Designing a minibinder against an eL8/eL30/eS12/Gadd45 domain protein

A phenylalanine on a loop, flanked by a lysine and an arginine, is the landmark of this binding site. It belongs to our target, a ribosomal protein eL8/eL30/eS12/Gadd45 domain-containing protein. Every structure and binding effect here is computed rather than measured.

The target sequence, possibly one domain of the protein: MAKKITKQTGISTQLPLAMRTGKFAAGFKRTLLNIIKNKAQCVIVAANIPEDMRRLLEYYCVLSNNTPMKFYEGSNNELSVLAGLKFRTSVISILDQGEADLIGQAE

The starting design, a minibinder of 65 residues: PPESPFLKSIKELYESGDYEQLGDRIFLFKSYMKQGEDVAKKENNLSDEEVEEIKKIAKEFEASQ

In silico complex, binder last:
């Protein structure tokens, strides 16, 4: 059983790199707009995102050519700290992942 | 006890005049409150007093739009 895949990187490693080297928008309204316009390569959401916001984001991600949605294991506070933001957000849209690999497959 | 990072960020956005992001955070706060005040407090490390402070800021901001 070879479960150890040392190349696997998670959001904790890749998001800071995307924030430094790519393009993003933080916040629900900007992210929703980017999803609708098909500008988001993926959407990162905090574990404690309110249910109504989560359902709206999921709905529009499906409508917008199945934009990938990634769930970070931390709270909105932990997500914002990881991303280096001075304010707190439950969602970040990635427009250009830069040097990061947020869209890639684990395999 | 330390001030909630959630409240701190709202105050900083209000003081700096970043009303787009402030409006987004107020919407986020209200979305938590729909799930229950206890949920909003737990998920954002807010005291009763801090919840009331956010409500006051939200009221002031919405009156100014």

The binder's second helix lies across the site, from target Arg30 and Phe87 to Pro50 and Asp52, with the first and third helices adding contacts. Each trial makes one substitution in the best design so far and is compared with it.

What happens if we change Asp48 to Ser in the binder's fourth helix? Prediction: computed binding goes down sharply. Neither side chain keeps a steady hold on the target. Elsewhere, binder Pro5 leaves target Asn77, and binder Gln21 leaves target Ala26 and Phe87, but the contacts do not explain how the substitution causes this.

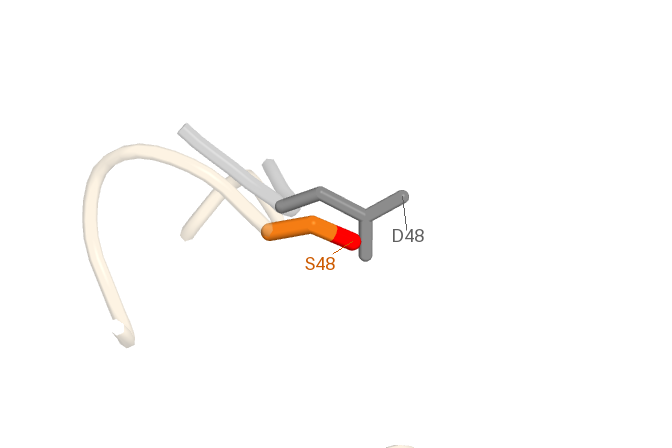
Asp48 to Ser, with the old side chain gray and the new one orange; target residues, blue in close-ups, are too distant to appear here. In every panel, a dashed line is a polar contact in that particular model; some don't hold up in repeat predictions, and the text doesn't count them.

How does shortening Gln21 to Asn in the second helix work out? Prediction: the effect is strongly negative. Gln21 hydrogen-bonds to the backbone of target Ala26 and rests against Phe87, while the variant cannot be placed reliably on the target. In this version of the binder, the longer reach may matter.

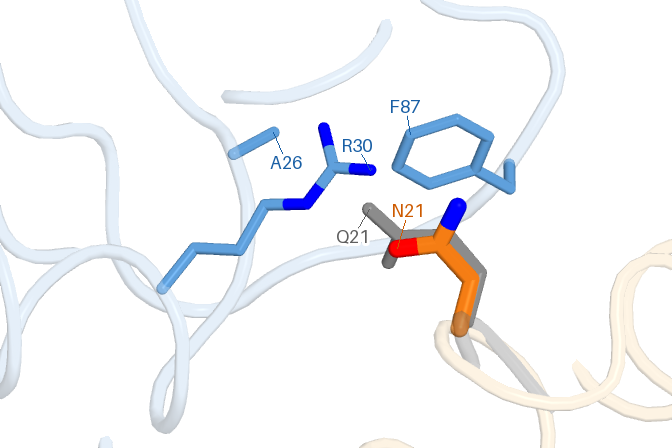
Gln21 to Asn, overlaid on the earlier pose, with target Ala26, Arg30 and Phe87.

And its neighbor, Glu20 to Val? Prediction: the variant is far inferior by the score. Glu20 lies against target Arg30 and forms a salt bridge with it; with valine, no convincing binding arrangement emerges. Losing the charge pair is a plausible cause, and valine also suits helices poorly.

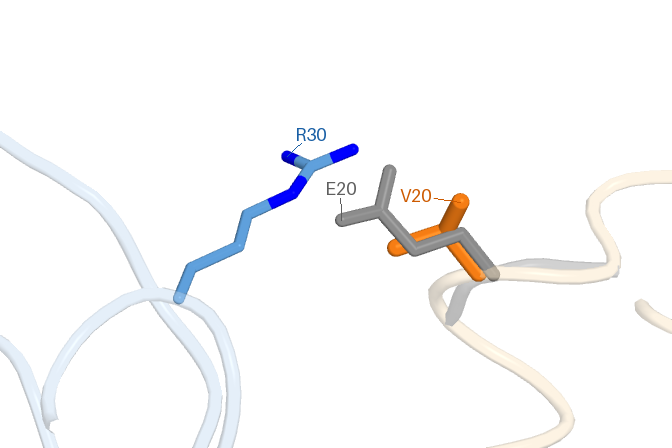
Glu20 to Val beside target Arg30.

What about Tyr32 to Phe, farther along that helix? Prediction: computed binding goes down steeply. Tyr32 sits against target Asn48 and Pro50, hydrogen-bonding to Asn76 and to both the backbone and side chain of Asn48. Without the hydroxyl the binder's placement becomes uncertain, suggesting that the starting design depends on those bonds.

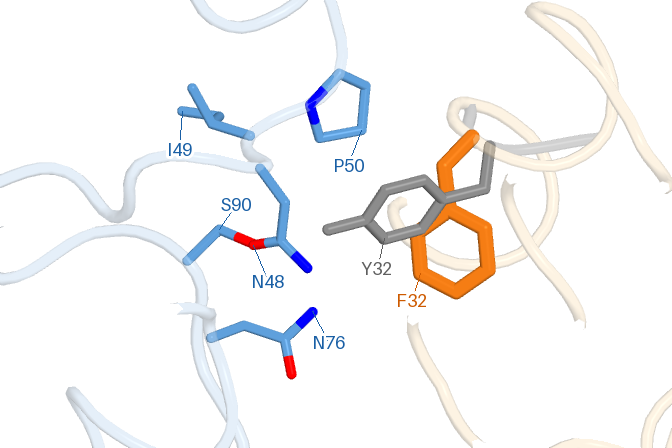
Tyr32 to Phe, overlaid on the earlier pose, with target Asn48, Pro50 and Asn76.

What follows from Arg25 to Ser, in the middle of the second helix? Prediction: the effect is positive, and we carry Ser25 forward. Arg25 lies along target Phe87, Arg88 and Thr89 and bonds to the Arg88 backbone, whereas serine only grazes Arg88. Binder Phe6 now reaches Arg88 and binder Leu28 reaches Thr89, though binder Leu13 leaves Phe87 and Gln21 loses its backbone bond. Removing a bulky positive charge beside a target arginine may outweigh the lost contacts.

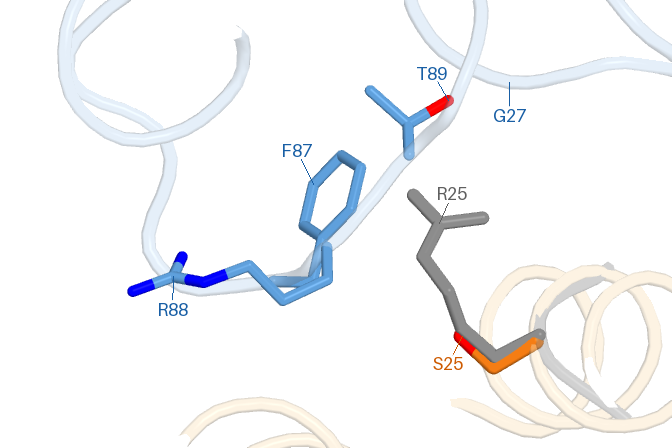
Arg25 to Ser with target Phe87, Arg88 and Thr89.

Does Phe27 to Tyr, also in the second helix, make a difference? Prediction: computed binding is about the same, so Phe27 stays. Either ring nestles against target Phe28 and Met53, and the added hydroxyl finds no bonding partner.

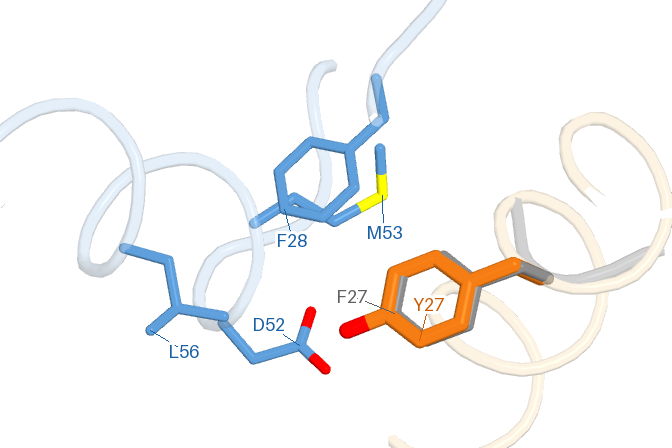
Phe27 to Tyr with target Phe28 and Met53.

How does Gln35 to Tyr fare, toward the end of this helix? Prediction: it is inferior by the score. Glutamine touches target Pro50 and bonds to the backbone of Glu51. Tyrosine trades both contacts for a bond to the backbone of target Asp52, so the slimmer, flexible amide seems the better fit.

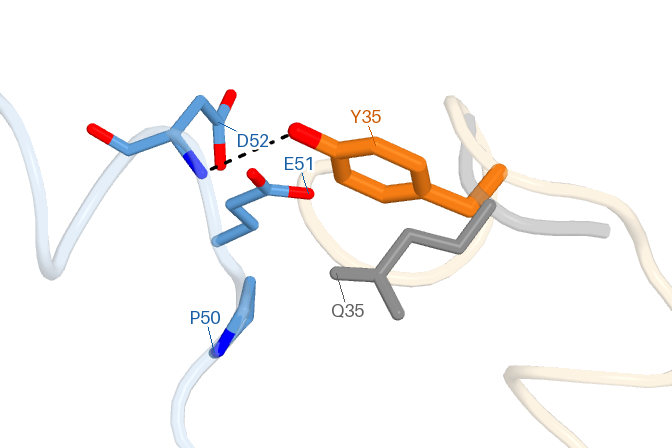
Gln35 to Tyr with target Pro50, Glu51 and Asp52.

What if we put a charge in the center of the binding helix, with Leu28 to Glu? Prediction: computed binding goes up, and Glu28 joins Ser25 in the best design so far. Leucine contacts target Pro50, Met53 and Thr89. Glutamate keeps Met53 and hydrogen-bonds to both the backbone and side chain of target Ser90, probably satisfying polar groups that leucine cannot. Meanwhile binder Ser9 replaces Phe6 against target Arg88 and bonds to its backbone, and binder Leu13 returns to target Phe87.

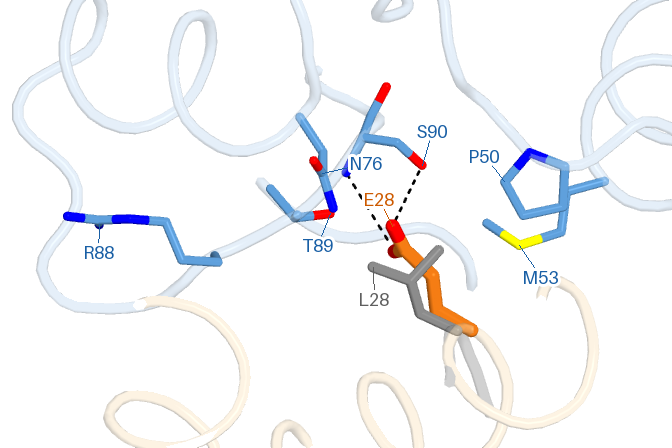
Leu28 to Glu with target Pro50, Met53, Thr89 and Ser90.

Turning to the first helix, what does Glu12 to Tyr do? Prediction: the effect is neutral, and we keep Glu12. Glutamate just brushes target Lys86, while tyrosine lies against it. Extra contact with a flexible lysine at the rim apparently counts for little.

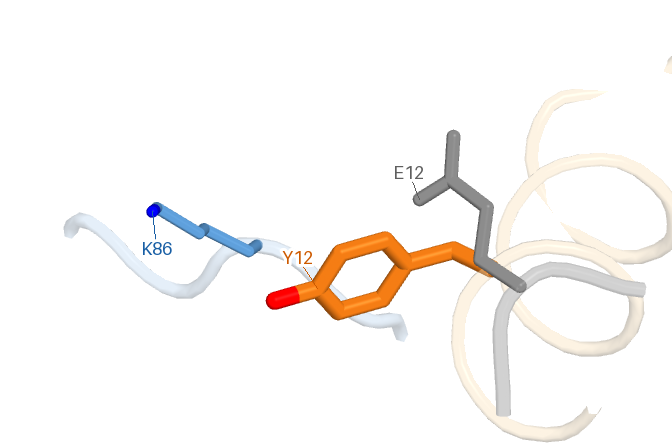
Glu12 to Tyr beside target Lys86.

What would you expect from Asp24 to Val in the second helix? Prediction: a large negative effect. Asp24 fits against target Gly27, Phe28 and Lys29 and hydrogen-bonds to the backbones of the latter two. Valine retains only the Gly27 contact. A target helix begins here, and aspartate likely caps its exposed backbone NH groups, which a hydrocarbon side chain cannot do.

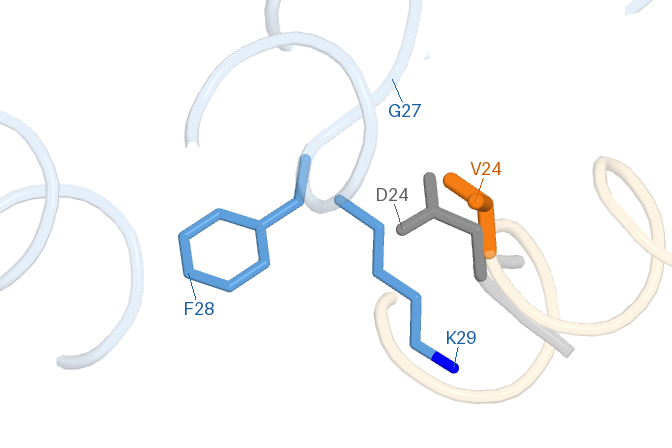
Asp24 to Val with target Gly27, Phe28 and Lys29.

How does Tyr32 to Phe behave now that the binder carries Ser25 and Glu28? Prediction: computed binding holds about level, and Tyr32 stays. The ring still meets target Asn48 and Pro50, but the hydroxyl's bonds vanish. Binder Glu28 picks up a bond to target Asn76, which may explain why a substitution so damaging earlier is tolerated here.

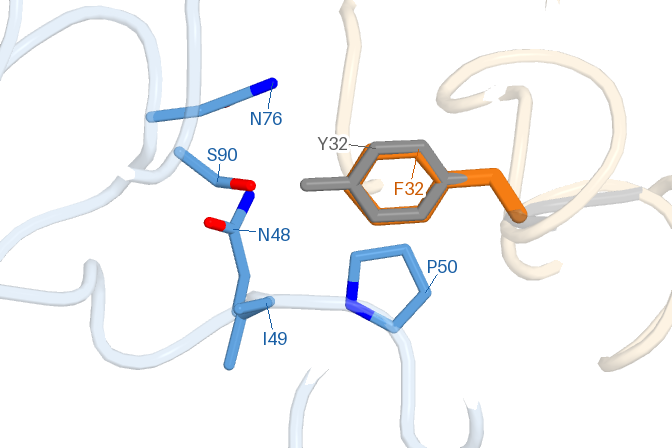
Tyr32 to Phe with target Asn48, Pro50 and Asn76.

What comes of an aromatic ring at the binder's center, Glu28 to Phe? Prediction: computed binding goes down. The ring touches target Pro50, Met53, Asn76, Thr89 and Ser90, but glutamate's bonds to Ser90 are gone, and binder Ser9 releases target Arg88. Taken with leucine, this suggests that hydrogen bonding matters more here than broad hydrophobic contact.

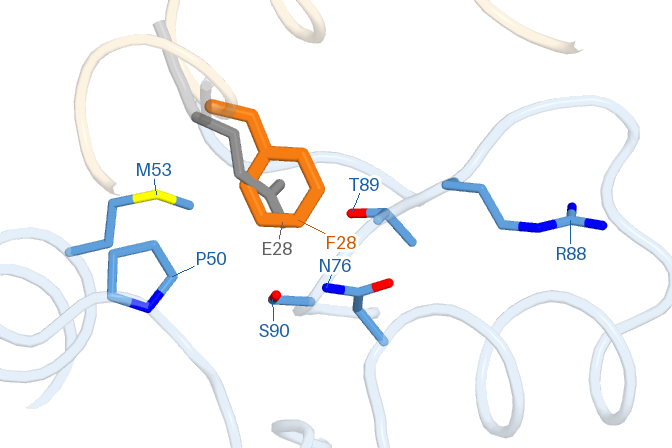
Glu28 to Phe with target Pro50, Met53, Asn76 and Ser90.

In the third helix, what about Glu43 to Tyr? Prediction: the two are about equal by the score, so Glu43 remains. Both lean on target Asn48 and bond to it through their own backbone. Glutamate's additional side-chain bond disappears and seems dispensable.

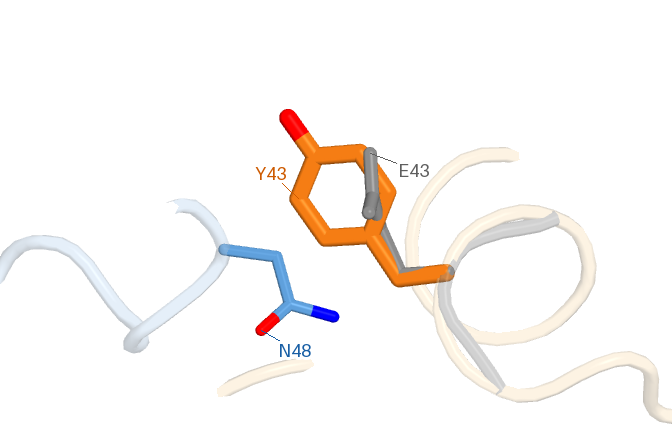
Glu43 to Tyr beside target Asn48.

Does Asp18 to Tyr, in a binder loop, shift the result? Prediction: there is no appreciable effect, and we retain Asp18. Aspartate hardly reaches target Arg30, whereas tyrosine bonds to it and contacts Phe87. Binder Gln35 slips off target Pro50, however, so gains and losses may cancel.

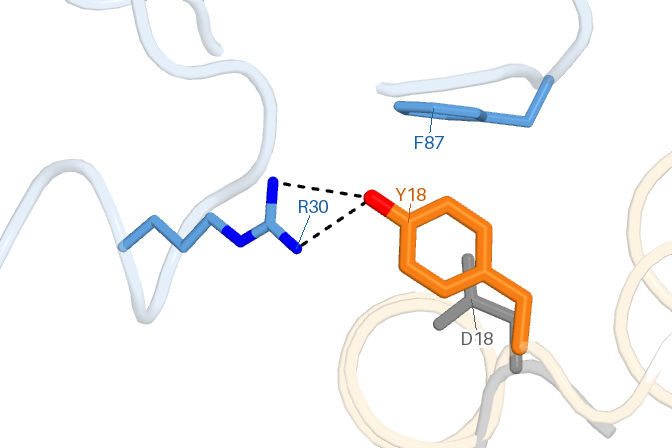
Asp18 to Tyr with target Arg30 and Phe87.

Where does Phe6 to Met in the first helix take us? Prediction: the effect is negative. Both residues only skim target Asn76 and Arg88, so their own contacts do not explain it. The cost may be indirect, since binder Ser9 no longer rests on Arg88 and binder Glu43 loses its backbone bond to target Asn48.

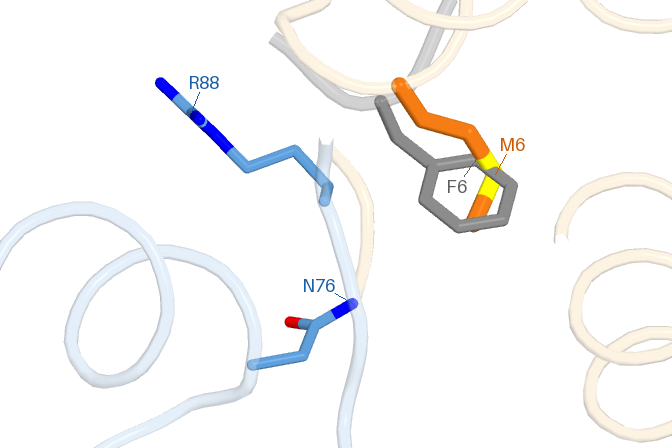
Phe6 to Met with target Asn76 and Arg88.

What if one positive residue replaces another in the second helix, Lys34 to Arg? Prediction: computed binding scarcely moves, and Lys34 stays. Each forms a salt bridge with target Asp52, so the charge appears to matter more than its carrier.

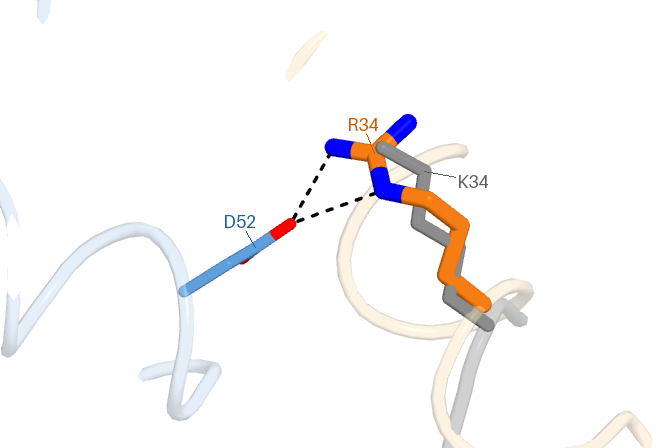
Lys34 to Arg beside target Asp52.

What does Gln21 to Asn do in the present binder? Prediction: the effect is neutral this time, and Gln21 is kept. Both residues contact target Phe87, and asparagine adds a bond to Arg30. Glutamine's bond to target Ala26 is already absent in this design, so there may be less to lose by shortening it.

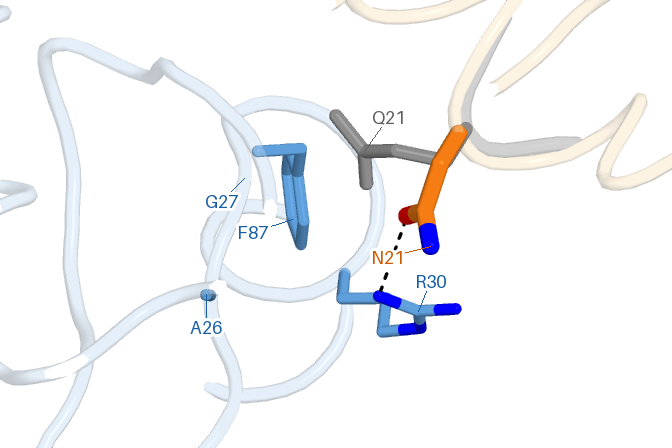
Gln21 to Asn with target Ala26, Arg30 and Phe87.

How about Pro5 to Ala, early in the first helix? Prediction: it is neither superior nor inferior by the score, leaving Pro5 in place. Proline sits against target Asn77 and Arg88, which alanine only brushes. Those contacts seem to contribute little.

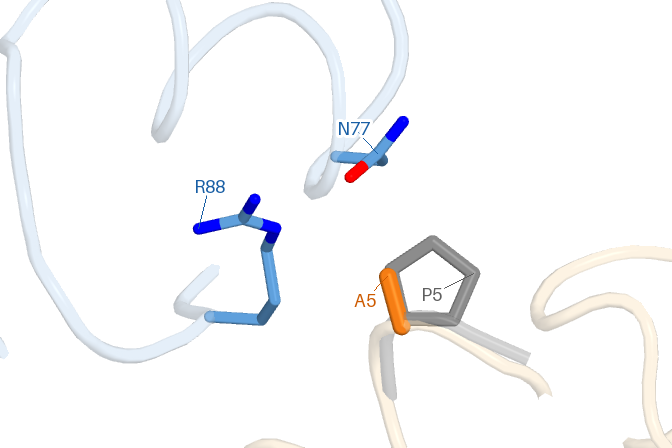
Pro5 to Ala with target Asn77 and Arg88.

And Glu12 to Asp, in the same helix? Prediction: computed binding is essentially unchanged, and Glu12 stays. The shorter acid loses the faint contact with target Lys86. As with tyrosine, the result suggests that little depends on this pairing.

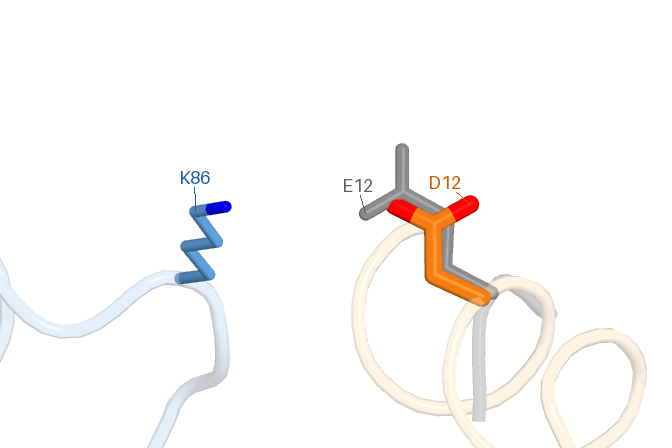
Glu12 to Asp near target Lys86.

The best design overall carries Arg25 to Ser and Leu28 to Glu. It is far superior to the start by the score, and its interface is predicted with confidence.

Its sequence: PPESPFLKSIKELYESGDYEQLGDSIFEFKSYMKQGEDVAKKENNLSDEEVEEIKKIAKEFEASQ

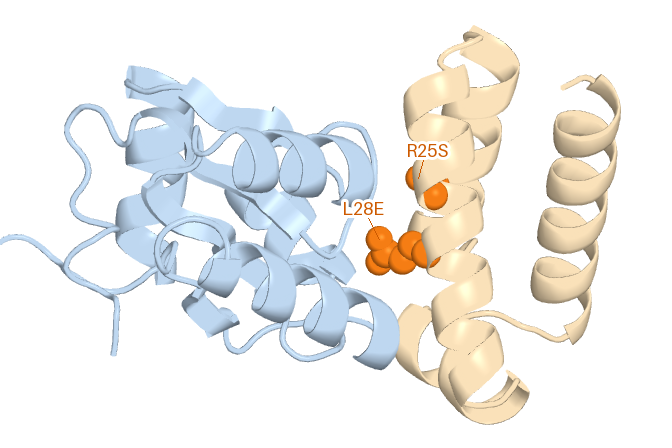
The final complex, with the target pale blue, the binder pale orange, and binder Ser25 and Glu28 as orange spheres.

What, then, does this target want? The predictions favor a helix with well-placed acids: Asp24 for the backbone of target Phe28 and Lys29, Glu28 for target Ser90, and, judging from the starting design, Glu20 for target Arg30. At binder position 25, beside target Arg88, they prefer a small serine to arginine. They also favor keeping binder Gln35 against target Pro50 and Glu51 and, for less clear reasons, binder Phe6 and Asp48.

Binder position 27 accepts either phenylalanine or tyrosine against target Phe28 and Met53, and position 34 either lysine or arginine opposite target Asp52. Binder Tyr32 and Gln21 are the safer choices, since their replacements are tolerated only in the improved design. Tyrosines at binder positions 12, 18 and 43 bring no predicted gain. Above all, the predictions argue against hydrophobic replacements for the acids at positions 20, 24 and 28, even one that touches more of the target.